# Designing a minibinder against a fungal glutathione S-transferase

This site on a glutathione S-transferase from Basidiomycota poses a mixed chemical problem. Aromatic rings lie among charged side chains and loops with exposed backbone, so a binder must cover nonpolar surface while finding partners for the polar groups it takes out of water.

The target's sequence is: MSSPSPKAIQFYTAGTPNGQKVSIFLEELKAAYGLEYGFQGLSFAKNEQKEPWFLEINPNGRIPAIVDHNRNDFKVFESAAILLYLAQHYDKERRFSFDPSSDEYNEALQWIFFAHGGIGPMQGQANHFYRYAPEKIPYGIKRYQDETRRLYSVLESRLTGREYLAGPGKGTYSIVDISTWPWVLWHPWAGIESIADEFPNLEKWLRRIQERPQVAAGLNVPTPYKPPKSKEEEEEAATAGRAWIMGGGDKKD

The starting design, a helical minibinder of 65 residues, is: SADVDFDDLDDFGAMIAFREAMERLNAPDADEISPEERARLERIVDQAAAFFGMTKDELADFMRR

All structures and binding effects described here are computed, and none has been measured. Each trial makes a mutation in the template, meaning the best design so far, and is judged against it.

Trial 1. What is modeled here is Glu42Gln, and it appears to leave binding essentially unaffected. Neither the acid nor the amide at this position in the binder's second helix keeps a lasting contact with the target, so the charge probably matters little. Elsewhere, binder Asp11 gains contact with target Tyr132, and binder Asp10 leaves target Arg62. The template is unchanged.

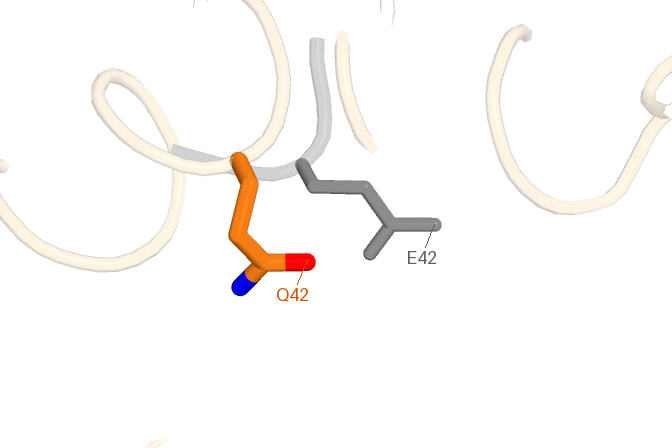
Glu42Gln, with no target residue near enough to draw; close-ups show the old side chain in gray, the new one in orange and target residues in blue. Here and below, any dashes link polar atoms that lie close in one sampled model; only those that persist from model to model count as bonds in the text.

Trial 2. The Glu20Thr variant's predicted affinity is lower than the template's. Glu20, in the binder's first helix, lies against target Ser43 and Ala45 and hydrogen-bonds to Ser43 and the backbone of Phe44 and Ala45. The variant cannot be placed reliably, so its contacts are unknown. Threonine is probably too short to replace a carboxylate reaching into this loop. Glu20 stays.

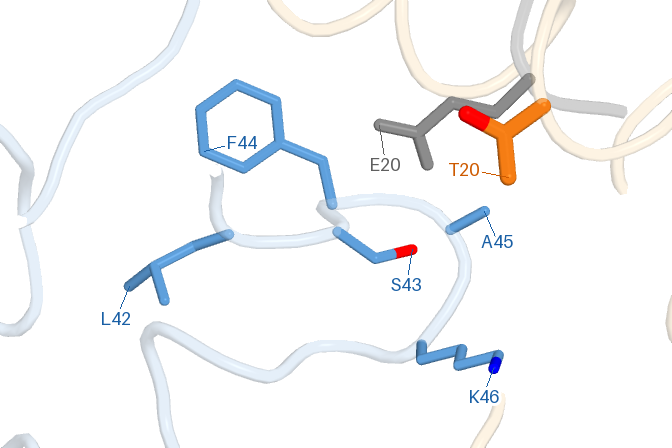
Glu20Thr beside target Leu42, Ser43, Phe44, Ala45 and Lys46.

Trial 3. Carrying Phe12Leu, the binder is predicted to bind worse than the template. From the first helix, Phe12 nestles among target Thr16, Pro17, Trp183, Trp186 and Trp189. The leucine variant has no dependable bound structure. Leucine is also hydrophobic, but its shorter, branched shape may fill this tryptophan-lined pocket less well. Phe12 is kept.

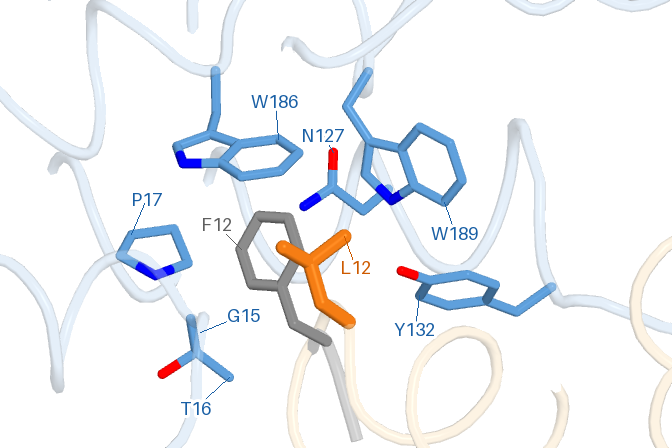
Phe12Leu with target Gly15, Thr16, Pro17, Asn127, Tyr132, Trp186 and Trp189.

Trial 4. Arg65Lys likely leaves the binder on par with the template, by prediction. The binder's C-terminal arginine has no persistent partner, and lysine only grazes target Lys229. Binder Asp11 also gains a hydrogen bond to target Asn127, without evident benefit. Exchanging positive side chains at a loosely engaged terminus changes little, and the mutation is set aside.

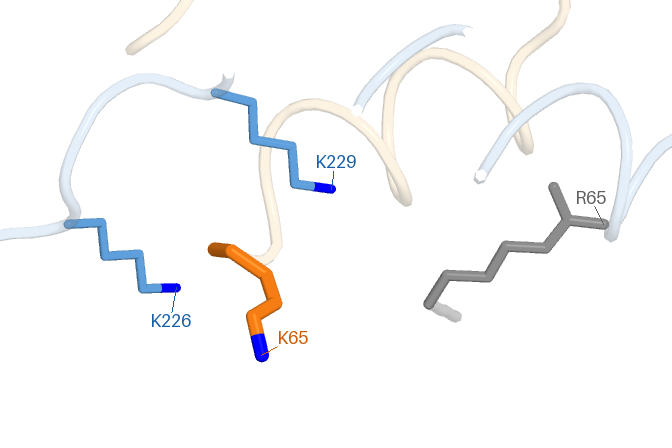
Arg65Lys near target Lys226 and Lys229, with the old binder superimposed on the new pose.

Trial 5. Phe12Met is modeled next, and it appears to impair binding. Where phenylalanine sits between target Pro17 and the tryptophans, methionine yields no trustworthy placement. In this template, a flexible chain may be a poorer anchor than a rigid ring. The template keeps Phe12.

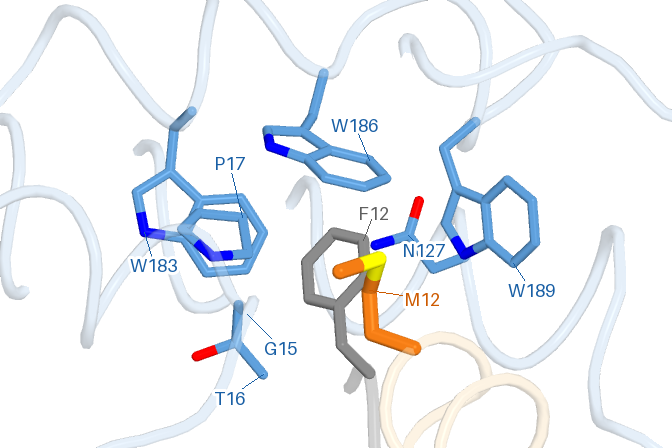
Phe12Met with target Gly15, Thr16, Pro17, Asn127, Trp183, Trp186 and Trp189.

Trial 6. The computed affinity of the Gly13Trp variant falls below the template's. Gly13, in the binder's first helix, only brushes target Phe44, and with tryptophan the binding arrangement becomes uncertain. A plausible reading is that the broad, rigid indole does not fit the available space. The mutation is dropped.

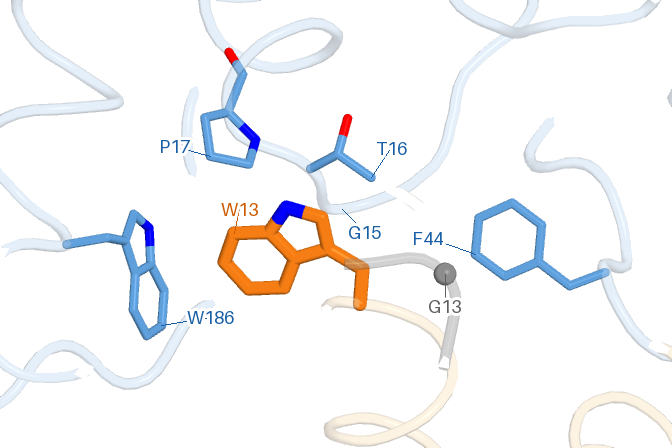
Gly13Trp with target Gly15, Thr16, Pro17, Phe44 and Trp186.

Trial 7. With Ala14Val, the binder is expected to bind much like the template. This first-helix alanine has no regular target contact, and valine just reaches target Tyr132. The binder shifts: its Asp11 meets target Asn127, its Asp10 leaves target Arg62, and its Arg19 approaches the similarly charged target Lys226. Such glancing contact presumably buries too little surface to help. Ala14 remains.

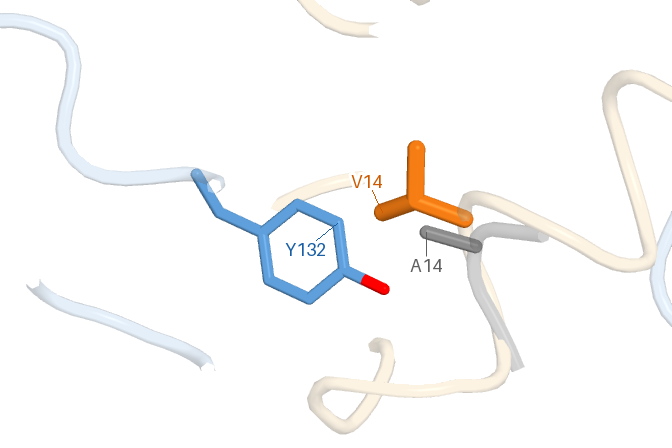
Ala14Val beside target Tyr132.

Trial 8. Asp11Val gives what is likely a far better binder than the template, according to the prediction. Asp11, in the first helix, rests against target Gly124 and Trp183, with a backbone hydrogen bond to Tyr132. Valine instead contacts target Asn127, Arg131, Tyr132 and Trp189. As the binder repositions, its Phe6 settles against target Tyr132 and forms a backbone hydrogen bond to it. Binder Asp8 gains a salt bridge to target Arg62, while binder Asp10 loses touch with that arginine. Burying a carboxylate among aromatic rings means stripping away its water, a cost valine avoids. That relief and the new seating probably both contribute. This variant becomes the template.

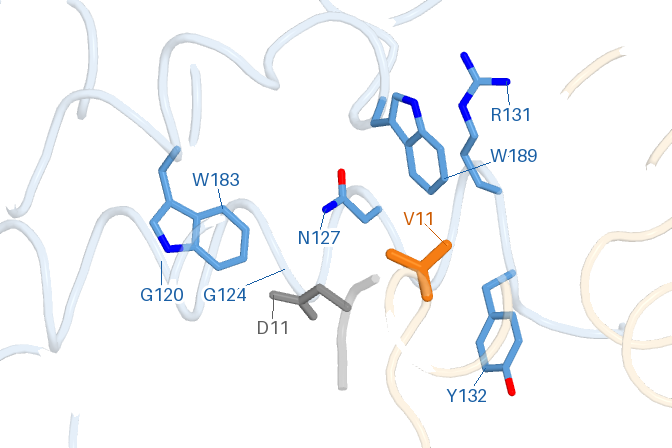
Asp11Val with target Gly120, Gly124, Asn127, Arg131, Tyr132, Trp183 and Trp189.

Trial 9. Modeling Asp61Ser suggests about the same binding as the template. In the binder's third helix, aspartate skims target Lys229, whereas serine skims Ala237, Ala240 and Gly241. Binder Glu58 gains contact with target Arg242, and binder Arg65 loses target Lys229. These peripheral contacts seem interchangeable, and Asp61 stays.

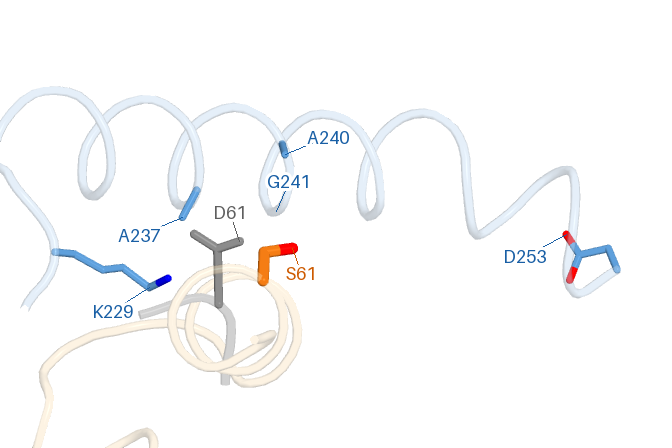
Asp61Ser with target Lys229, Ala237, Ala240, Gly241 and Asp253.

Trial 10. The Ile16Val variant's affinity is predicted to be lower than the template's. Both side chains reach from the first helix to target Phe44, but the variant loses binder Phe6's packing against target Tyr132 and binder Asp8's salt bridge to target Arg62. Valine is one carbon smaller, and a looser fit here may unsettle the binder's N-terminal loop. Ile16 is retained.

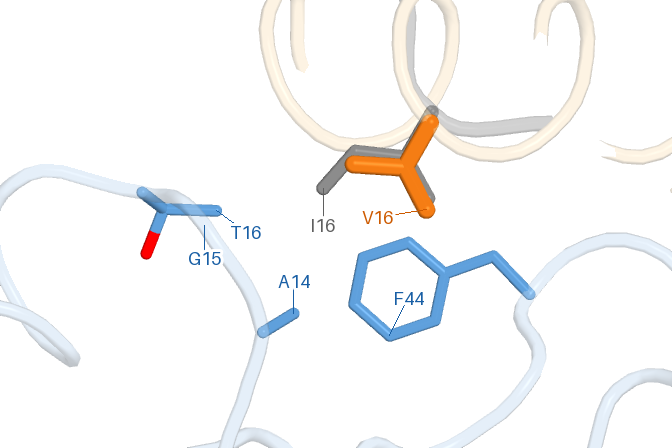
Binder mutation Ile16Val with target Ala14, Gly15, Thr16 and Phe44.

Trial 11. Carrying Phe6Leu, the binder is computed to bind far worse than the template. Phe6, in the N-terminal loop, lies against target Tyr132 and makes a backbone hydrogen bond to it. No convincing complex emerges with leucine. Since leucine has the same backbone groups, the loss points to the ring, which may both pack against the tyrosine and hold the loop in position. Phe6 stays.

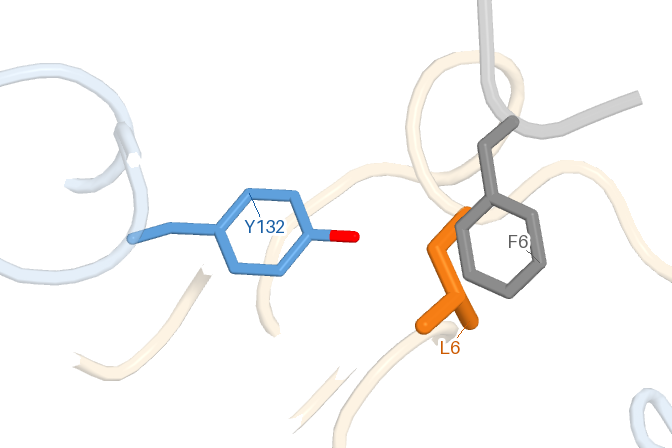
Phe6Leu beside target Tyr132.

Trial 12. Ile16Asn makes a far poorer binder than the template, as modeled. Asparagine still touches target Phe44, as isoleucine does, but binder Phe6 separates from target Tyr132 and binder Phe52 from target Arg131. Binder Arg19 moves away from target Lys226, yet easing that possible repulsion does not compensate. A polar amide is probably ill suited to covering a phenyl ring. The mutation is rejected.

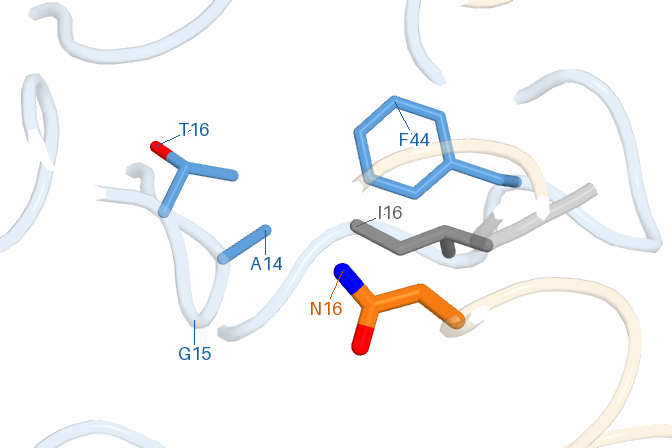
Binder mutation Ile16Asn with target Ala14, Gly15, Thr16 and Phe44.

Trial 13. The mutation modeled now is Ile16Met, and it appears to weaken binding. Methionine keeps isoleucine's contact with target Phe44 and also reaches target Ala14 and Gly15, so the contacts alone do not explain the result. Taken with valine and asparagine, it suggests that this position needs isoleucine's particular size and branched, nonpolar shape. Ile16 stays.

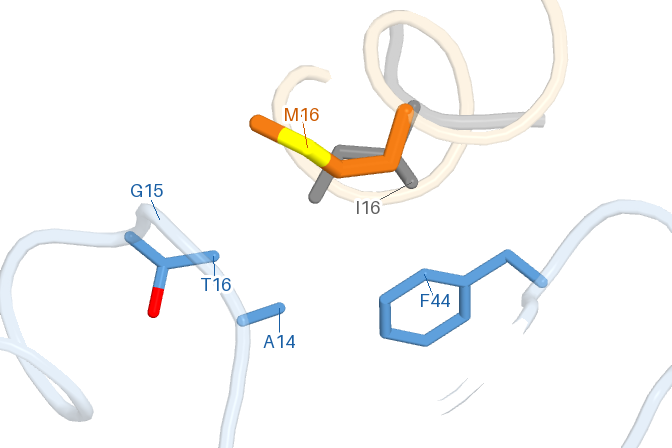
Binder mutation Ile16Met with target Ala14, Gly15, Thr16 and Phe44.

Trial 14. The Arg40Ile variant's expected affinity is far below the template's. Arg40 extends from the binder's second helix to hydrogen-bond with the backbone of target Ala45. With isoleucine, the binder's position is unresolved. A short hydrocarbon side chain cannot donate that bond, which probably helps secure the same target loop that binder Glu20 holds. Arg40 is kept.

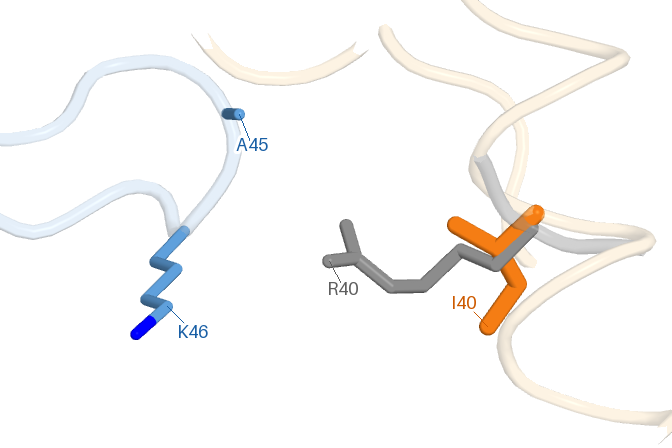
Arg40Ile near target Ala45 and Lys46, with the variant superimposed on the earlier design's pose.

Trial 15. With Gly13Glu, the binder is predicted to bind better than the template. Where glycine hardly reaches target Phe44, glutamate lies against the ring and forms a salt bridge with target Arg62. Binder Asp10 replaces binder Asp8 as another partner for that arginine, and binder Arg19 moves away from target Lys226. Unlike tryptophan, glutamate is slender and flexible, which may let it pass the ring and reach a complementary charge. Replacing glycine may also steady the helix. This variant becomes the template, carrying Val11 and Glu13.

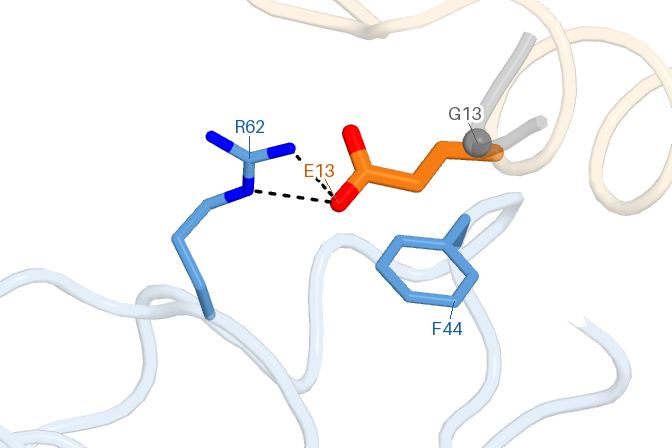
Gly13Glu with target Phe44 and Arg62.

Trial 16. Phe12Met, made in this template, is predicted to be roughly on par with it. Methionine keeps phenylalanine's contacts with target Thr16, Pro17, Trp186 and Trp189, but not Trp183. The binder shifts, and its Phe6 and Val11 leave target Tyr132. Binder Val11 meets target His128, binder Phe51 makes a backbone-to-backbone hydrogen bond with target Ala133, and binder Glu58 nears the like-charged target Glu235. The same mutation was unfavorable in trial 5, so Val11 and Glu13 may make the interface more forgiving, though neither can be credited alone. Phe12 stays.

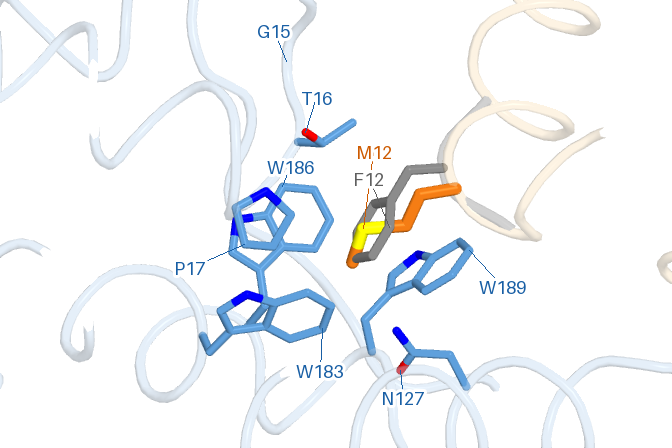
Phe12Met with target Gly15, Thr16, Pro17, Asn127, Trp183, Trp186 and Trp189.

Trial 17. In the model, Asp3Glu appears to leave binding about unchanged. Either residue in the binder's N-terminal loop hydrogen-bonds through its backbone to target Asn47, so lengthening the side chain would be expected to matter little. The template is unchanged.

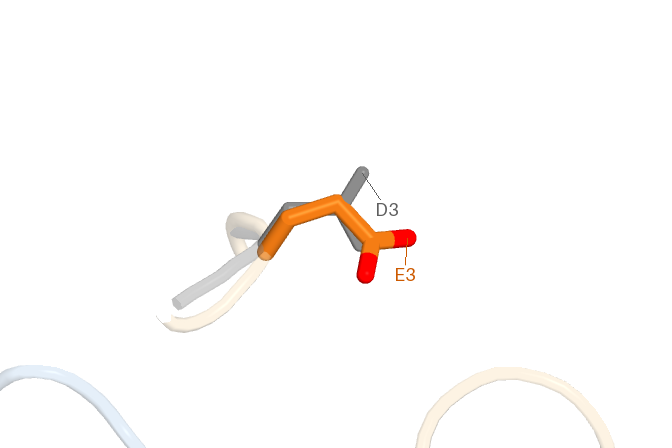
Asp3Glu, with no target residue near enough to draw.

The best design overall is the one from trial 15, combining Asp11Val and Gly13Glu. It is predicted to bind far better than the starting design, and its interface is modeled with confidence.

Its sequence is: SADVDFDDLDVFEAMIAFREAMERLNAPDADEISPEERARLERIVDQAAAFFGMTKDELADFMRR

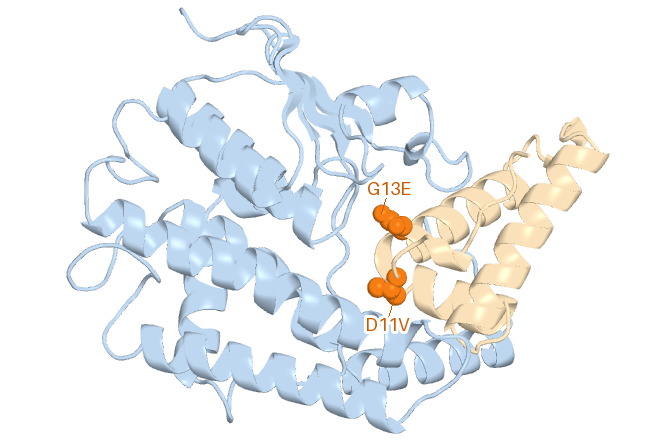
The final complex, with the target in pale blue, the binder in pale orange and the side chains that differ from the start as orange spheres.

The predictions favor a binder that meets this target's aromatic surface with well-fitted nonpolar side chains. Binder position 11 prefers valine to aspartate beside target Tyr132 and Trp189. Position 12 is best served by phenylalanine in the tryptophan pocket, with methionine tolerated only in the later template. Binder Phe6 supplies a ring against target Tyr132, and binder Ile16 covers target Phe44.

Around this core, the predictions favor long polar side chains with specific partners: binder Glu13 for target Arg62, and binder Glu20 and Arg40 for the target loop from Ser43 to Ala45. The mutations tried at binder positions 3, 14, 42, 61 and 65 make little computed difference. The choices to avoid, on these predictions, are leucine at 6 or 12, aspartate at 11, tryptophan at 13, smaller, polar or unbranched replacements at 16, and short side chains at 20 or 40 that cannot reach the target's backbone.